The target is phosphoribosylglycinamide formyltransferase from a Chloroflexota bacterium, an enzyme name associated with purine biosynthesis; the chain used here may be a single domain of it.

Target sequence: MAEQLRELARRIALALPETTESSDHNPAHSAFKVRDKTFCWFLNNHHGDGRIALVMKGMPGAQGVLVDADPARFFVPPYVGHKGWIGLRLDLPDVDWDQAEMLLTEAWRATAPKRVAALLEAAGPRP

The binder is a nanobody of 113 residues, numbered sequentially along the chain rather than by an antibody scheme.

Starting binder sequence: QVQLQESGGGLVQAGGSLRLSCAASGNIYRIGPMGWYRQAPGKEREFVAAIGLFGSTKYADSVKGRFTISRDNAKNTVYLQMNSLKPEDTAVYYCASNYGAYWGQGTQVTVSS

Predicted complex (target, then binder):
Amino acid sequence: MAEQLRELARRIALALPETTESSDHNPAHSAFKVRDKTFCWFLNNHHGDGRIALVMKGMPGAQGVLVDADPARFFVPPYVGHKGWIGLRLDLPDVDWDQAEMLLTEAWRATAPKRVAALLEAAGPRP
Amino acid sequence: QVQLQESGGGLVQAGGSLRLSCAASGNIYRIGPMGWYRQAPGKEREFVAAIGLFGSTKYADSVKGRFTISRDNAKNTVYLQMNSLKPEDTAVYYCASNYGAYWGQGTQVTVSS
Repeated sequence: MAEQLRELARRIALALPETTESSDHNPAHSAFKVRDKTFCWFLNNHHGDGRIALVMKGMPGAQGVLVDADPARFFVPPYVGHKGWIGLRLDLPDVDWDQAEMLLTEAWRATAPKRVAALLEAAGPRP
Repeated sequence: QVQLQESGGGLVQAGGSLRLSCAASGNIYRIGPMGWYRQAPGKEREFVAAIGLFGSTKYADSVKGRFTISRDNAKNTVYLQMNSLKPEDTAVYYCASNYGAYWGQGTQVTVSS
């Protein structure tokens, strides 16, 4: 289950320009990075929390809106939550993977250098 | 890293239907969202339809209700079902993936009156 969810996260994240994956010394986790800056973690049972989750850089105000609207699925992650990062549980039924794709892409855009981020704006269909 | 191969183009009478396919190969992690663009003679290339990894879709207003995009992730293939075709749909249709990083060679669609 966890590896199937991780593969879905990989299909999103590694399609983004100049994005790489690291374990950061934990083979159960992935750090997705653009130009060596992490914008998303895939976390399995991080600090024994019993969750499989994406932890993603959030746009200003997005964390509060998402957690208030759906606190069963979205959470304030430890350590980076005060910076507005967003936790999304993947280990629940009916995960909205279109939403996960959008949020992960926004995290990448907020982290990537401007020239790299512009590659999506110049070439792709508009969201 | 990703190769795209279109197929299914051809000549069809107005009101007819055609189904385009685009198969992606290479590094499956780089495929990303897929879509269709078209270019008629003397015109700029225009967006037709796009589909995300998990099935969300977007269509140009000129094709809404007539065209349907779908994808089969097991085959890494995207389809464009084109119904109620009009002469103004005549163009070279291009498959694209990964936000426009990869493009196919194009397939000609000609709609006769």

The site is built mostly from helices. One contributes E7, L8, R10, R11, I12, L14 and A15, and the loop after it adds L16 and P17. Beside them lie W97, D98, E101, M102 and T105, then L119, L120 and A123, with the loop G124 to P127 at the edge. The surface is therefore greasy in patches, with acidic residues (E7, D98, E101) and basic ones (R10, R11, R126) between them. Every structure and every outcome below is computed, and none has been measured.

In the starting model, CDR1 of the binder lies along the first helix, CDR2 spans that helix and the W97 to E101 stretch, and CDR3 reaches L16 and L120. Each step below is compared with the current lead, which at first is the starting design.

## Step 1: G32→K

G32 sits in CDR1 of the binder and makes only slight contact with the target's A15. The swap replaces the smallest residue with a long, charged one.

Predicted affinity decreases sharply, and the starting design remains the current lead. The model gives no trustworthy placement for K32, so its contacts cannot be read. A likely reason is that a tight spot near A15 has little space for a lysine.

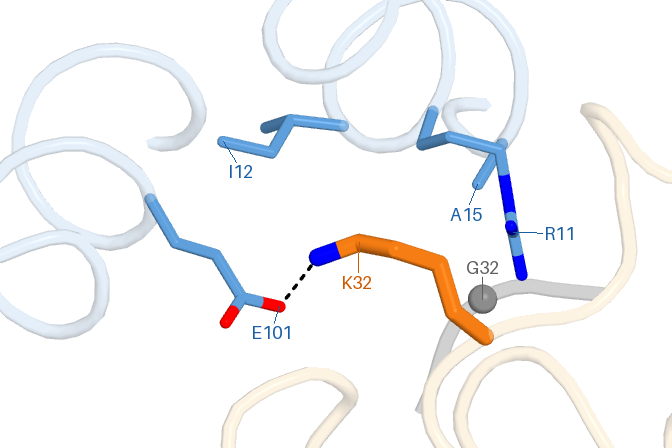
G32→K in close-up, with the old side chain in gray, the new one in orange and the target's R11, I12, A15 and E101 in blue. Here and below, any dashes link polar atoms that lie close in one sampled model; the discussion ignores those that don't recur across predictions.

## Step 2: R30→K

R30, also in CDR1, uses its side chain to hydrogen-bond to the backbone of the target's L14. The swap keeps the positive charge but changes the shape of the group that carries it.

Predicted affinity is essentially unchanged, so the current lead stays. K30 keeps the hydrogen bond to the L14 backbone and also lies against L14 itself. Lysine probably substitutes well because it too is long, flexible and able to hydrogen-bond.

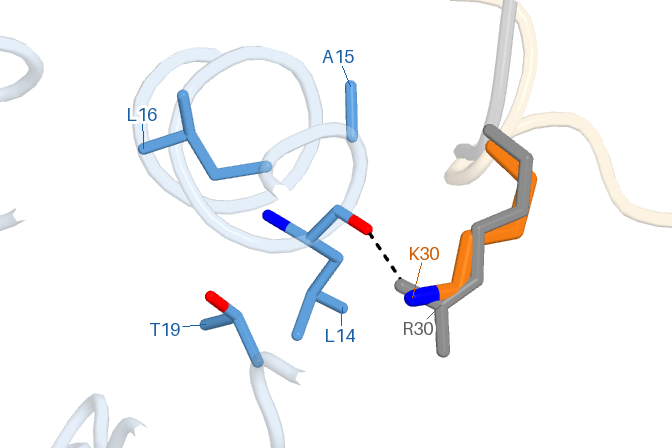
R30→K in close-up, with the target's L14, A15, L16 and T19.

## Step 3: R30→N and L53→F

Two swaps arrive together. R30 holds the L14 backbone as before, while L53 in CDR2 packs against the target's R11, I12 and E101. Asparagine is shorter than arginine, and phenylalanine is bulkier than leucine.

The pair is predicted to bind much worse, and neither swap is kept. N30 now has only marginal contact with L14. F53 packs on L8 and R11 but leaves I12 and E101, and the neighboring F54 loses its own packing on E101. P33 gains contact with P127, evidently too little to compensate. The larger ring may disturb CDR2, but the two swaps cannot be separated here.

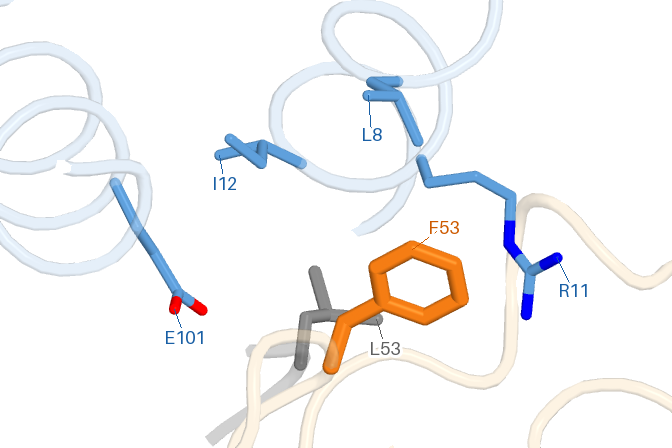
L53→F in close-up, with the target's L8, R11, I12 and E101.

## Step 4: F54→I

F54 is the aromatic residue of CDR2, packed among the target's L8, I12, W97 and E101. Isoleucine keeps the greasy character but is smaller and has no ring.

Predicted affinity falls heavily, and F54 is retained. No reliable pose emerges for I54, so the lost contacts cannot be itemized. The inference is that isoleucine fills this pocket less fully than the broad, flat ring does.

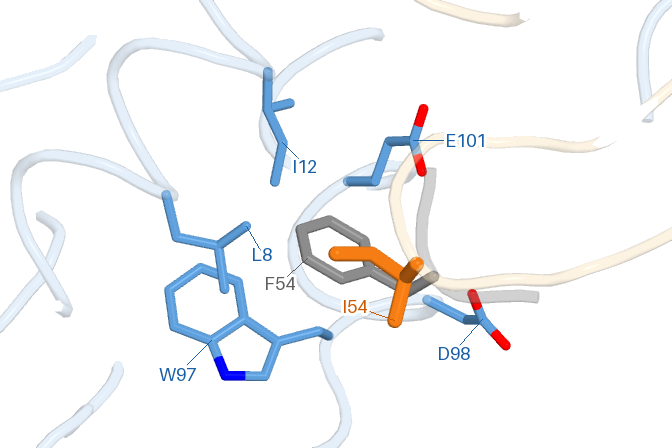
F54→I in close-up, with the target's L8, I12, W97, D98 and E101.

## Step 5: Y99→S

Y99 in CDR3 packs on the target's L16 and L120. Serine removes the entire ring and leaves a small polar group.

The design is predicted to bind about as well as before, and the current lead does not change. S99 rests against P17 instead. Elsewhere, the R30 side chain gains a hydrogen bond to the backbone of T19, while F54 loses its contact with L8. These small gains and losses may roughly cancel.

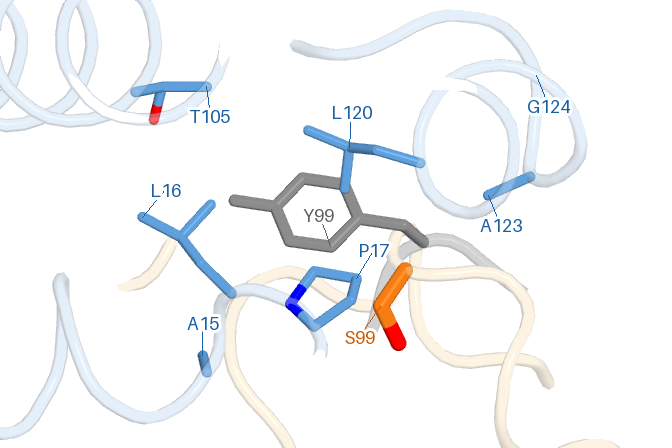
Y99→S in close-up, with the target's A15, L16, P17, T105, L120, A123 and G124.

## Step 6: Y29→V and S56→A

Y29 in CDR1 has the richest set of contacts in the binder: a hydrogen bond to the target's E7, packing on E7, R10, R11 and L14, and a backbone-to-backbone hydrogen bond with A15. S56 in CDR2 hydrogen-bonds to D98. Both swaps remove a hydroxyl, and the first removes a ring as well.

Together they are predicted to bind far worse, and both are dropped. Neither new residue has a dependable position in the model. Losing polar groups that face acidic residues is a plausible cause, though this step cannot say which swap matters more.

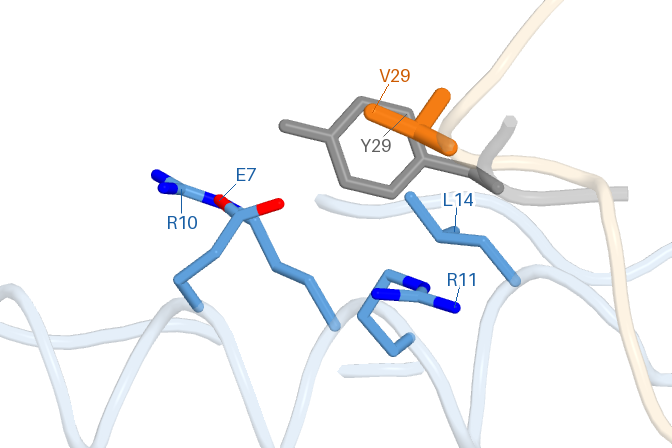
Y29→V in close-up, with the target's E7, R10, R11 and L14.

## Step 7: Y29→R

The same tyrosine is now exchanged alone, for arginine. The new side chain is long and positively charged, facing one acidic residue, E7, and two basic ones, R10 and R11.

Predicted affinity decreases plainly, and Y29 stays. R29 forms a salt bridge with E7 but comes close to the like charge of R10. R30 gains a hydrogen bond to the T19 backbone, and F54 loses L8. The attraction to E7 is probably offset by repulsion from R10 and by the loss of the tyrosine's packing.

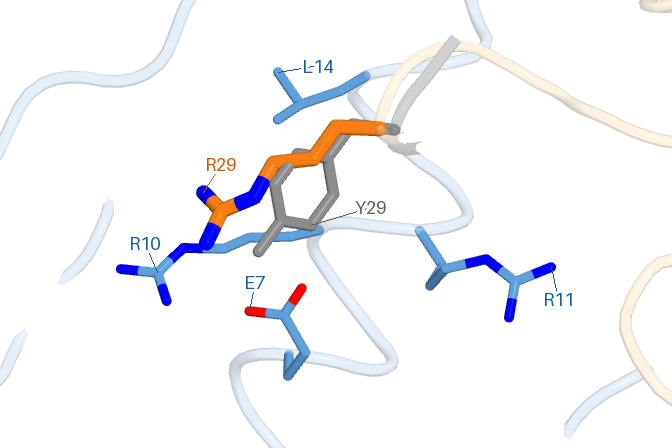
Y29→R in close-up, with the target's E7, R10, R11 and L14.

## Step 8: R30→F

Position 30 returns, with its arginine still bonded to the L14 backbone. Phenylalanine offers a bulky ring with no charge and no hydrogen-bonding group.

The swap is predicted to bind far worse, and R30 is kept. F30 has no pose that can be relied on. A rigid ring may simply suit this place poorly, although the contacts cannot confirm it.

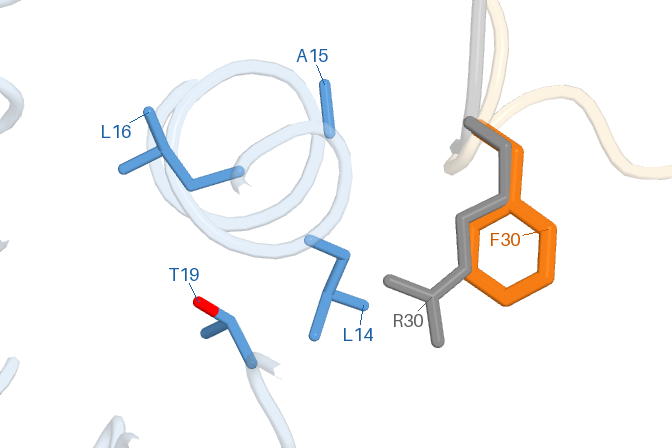
R30→F in close-up, with the target's L14, A15, L16 and T19.

## Step 9: Y29→F

This swap is the narrowest test of Y29: the ring stays and only the hydroxyl goes. With tyrosine, that position bonds to E7 and packs along E7, R10, R11 and L14.

Predicted affinity drops severely, and the current lead again stands. The model does not place F29 with confidence. Since the ring alone is not enough, the polar hydroxyl beside E7 appears to matter.

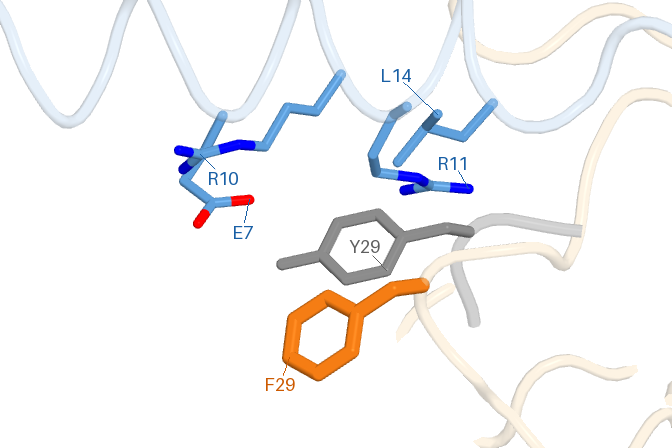
Y29→F in close-up, with the target's E7, R10, R11 and L14.

## Step 10: R30→L and A101→N

R30 hydrogen-bonds to the L14 backbone, whereas A101 in CDR3 has no lasting contact with the target. Leucine is greasy and flexible; asparagine adds a polar group.

The pair leaves predicted affinity about where it was, and neither swap is carried forward. L30 makes light contact with L14 and A15, and N101 touches nothing steadily. The R30 hydrogen bond may therefore contribute little, unless N101 hides a cost.

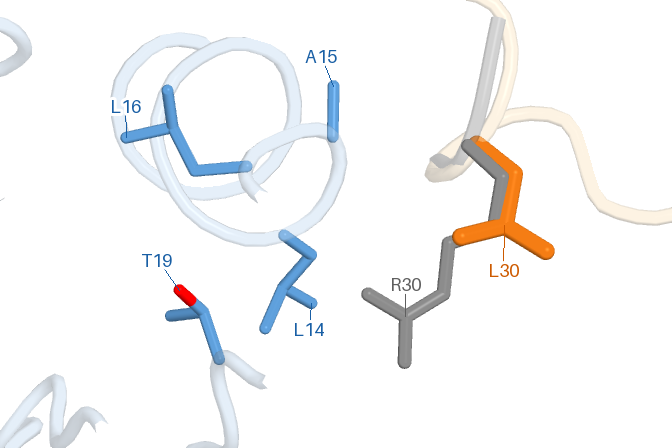
R30→L in close-up, with the target's L14, A15, L16 and T19.

## Step 11: L53→D and Y99→F

L53 packs on R11, I12 and E101, and Y99 on L16 and L120. One swap turns a greasy residue acidic; the other removes only a hydroxyl.

The combination is predicted to bind much worse, and both residues revert. D53 forms a salt bridge with R11 but sits near the like charge of E101. F99 packs on L120, A123 and R126, and R30 gains its bond to the T19 backbone. Repulsion between D53 and E101 is a reasonable suspect, but the pair does not isolate it.

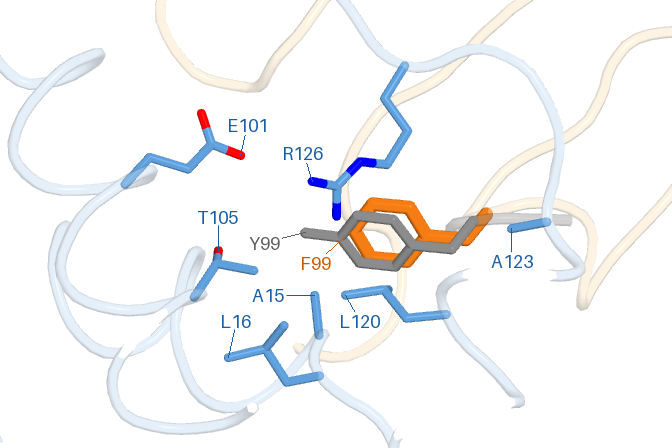
Y99→F in close-up, with the target's A15, L16, E101, T105, L120, A123 and R126.

## Step 12: G52→K

G52 in CDR2 only grazes the target's E101. Lysine brings length and a positive charge to this acidic neighbor.

Predicted affinity increases, and the design with K52 becomes the current lead. K52 packs on E101, and the backbone of N73 gains a hydrogen bond to R11. L53, however, gives up its packing on I12 and E101. Opposite charges at K52 and E101 probably help.

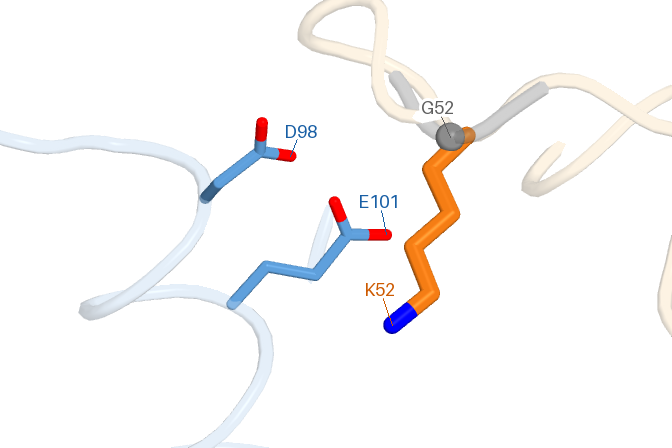
G52→K in close-up, with the target's D98 and E101.

## Step 13: K52→G and S56→R

The first swap restores the original glycine, giving up the lysine that packs on E101. The second puts a long, positive side chain where S56 makes only slight contact with D98 in the current lead.

The pair is predicted to bind better still, so G52 and R56 are both carried forward. R56 packs on D98, M102 and P127, and its backbone hydrogen-bonds to D98. L53 regains its packing on I12 and E101 and adds a backbone hydrogen bond to E101, while the N73 bond to R11 disappears. Arginine's reach and its charge opposite D98 offer a likely reason, but credit cannot be divided between the two swaps.

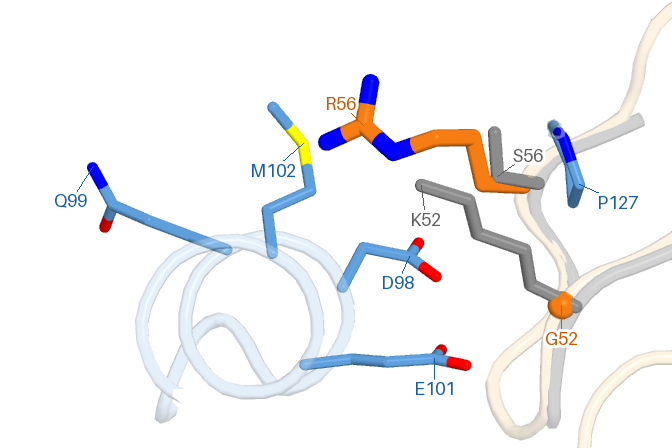
S56→R and K52→G in close-up, with the target's D98, Q99, E101, M102 and P127.

## Step 14: R30→K

The arginine-to-lysine swap is tried again, now beside R56. R30 still bonds through its side chain to the L14 backbone.

Predicted affinity barely moves, and R30 remains. K30 makes the same hydrogen bond, which fits the earlier impression that either long, basic residue serves here.

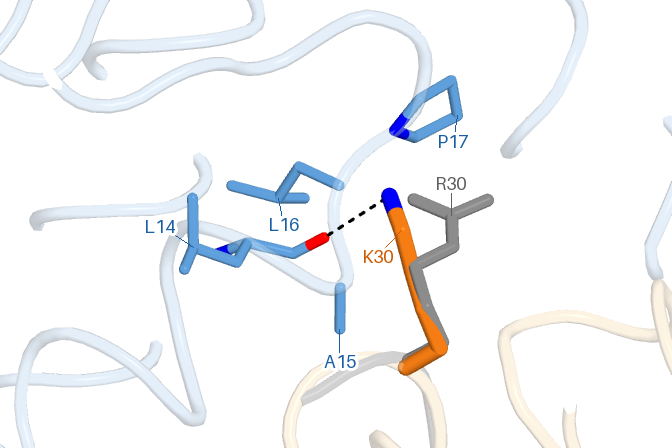
R30→K in close-up, with the target's L14, A15, L16 and P17.

## Step 15: I51→S

I51 in CDR2 makes only faint contact with the target's P127. Serine is smaller and polar.

The swap is predicted to make no real difference, and I51 stays in the current lead. S51 touches P127 as lightly as isoleucine did, so there was little contact to lose.

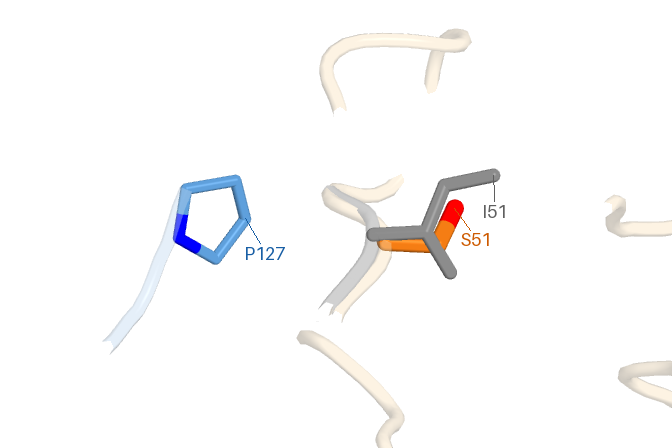
I51→S in close-up, with the target's P127.

## Step 16: N98→G

N98 in CDR3 uses its side chain to hydrogen-bond to the backbone of A15. Glycine has no side chain with which to do so.

Predicted affinity increases, and G98 is carried forward. G98 itself has no steady contact, but Y99 next to it now packs on A15, and R30 gains a hydrogen bond to the T19 backbone. The smaller residue may let its neighbors settle closer, which would repay the lost bond.

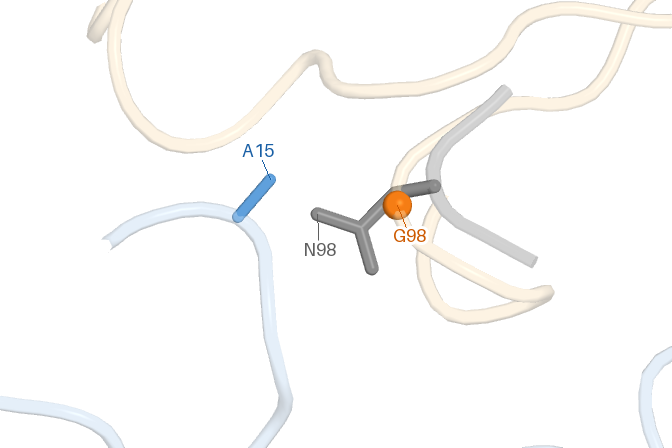
N98→G in close-up, with the target's A15.

## The final design

The last current lead is the overall best. It differs from the starting design by S56→R and N98→G, position 52 being glycine again, and it is predicted to bind far better than the start.

Final binder sequence: QVQLQESGGGLVQAGGSLRLSCAASGNIYRIGPMGWYRQAPGKEREFVAAIGLFGRTKYADSVKGRFTISRDNAKNTVYLQMNSLKPEDTAVYYCASGYGAYWGQGTQVTVSS

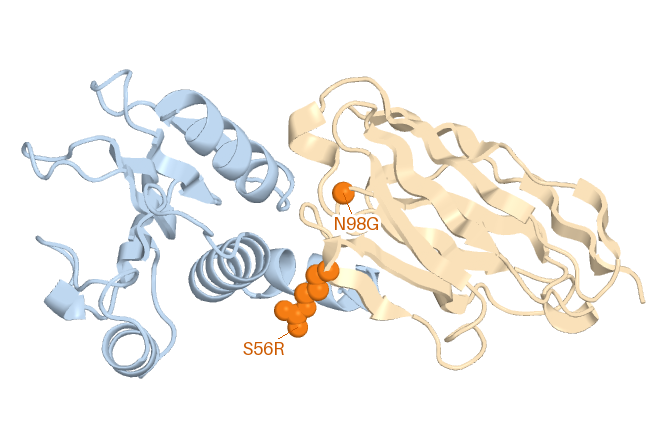
The whole final complex, with the target in pale blue, the binder in pale orange and the side chains that differ from the start as orange spheres.

## What this target wants from a binder

The predictions favor a binder that sets one tyrosine against the first helix and a greasy pair in CDR2 between that helix and E101. At position 29, tyrosine is preferred: it combines a ring with a hydroxyl beside E7, and neither phenylalanine nor arginine replaces it. At position 54, a large aromatic side chain suits the pocket of L8, I12 and W97, and isoleucine does not. Leucine looks right at position 53, though phenylalanine and aspartate were each tried there only alongside another swap.

Near D98 and E101, positive charge appears welcome. Lysine at 52 helps by itself, and arginine at 56 helps in company with the return of G52. Negative charge near E101 is best avoided, as is extra positive charge near R10.

Position 30 accepts lysine, and apparently leucine, but not phenylalanine. Position 99 tolerates serine, so its ring seems useful rather than essential. Small residues are favored where CDR1 and CDR3 come near A15: glycine at 32 should be left alone, and glycine at 98 improves on asparagine. F47, K58 and N76 also touch the target in the final model, but no swap tests them, so their importance remains open.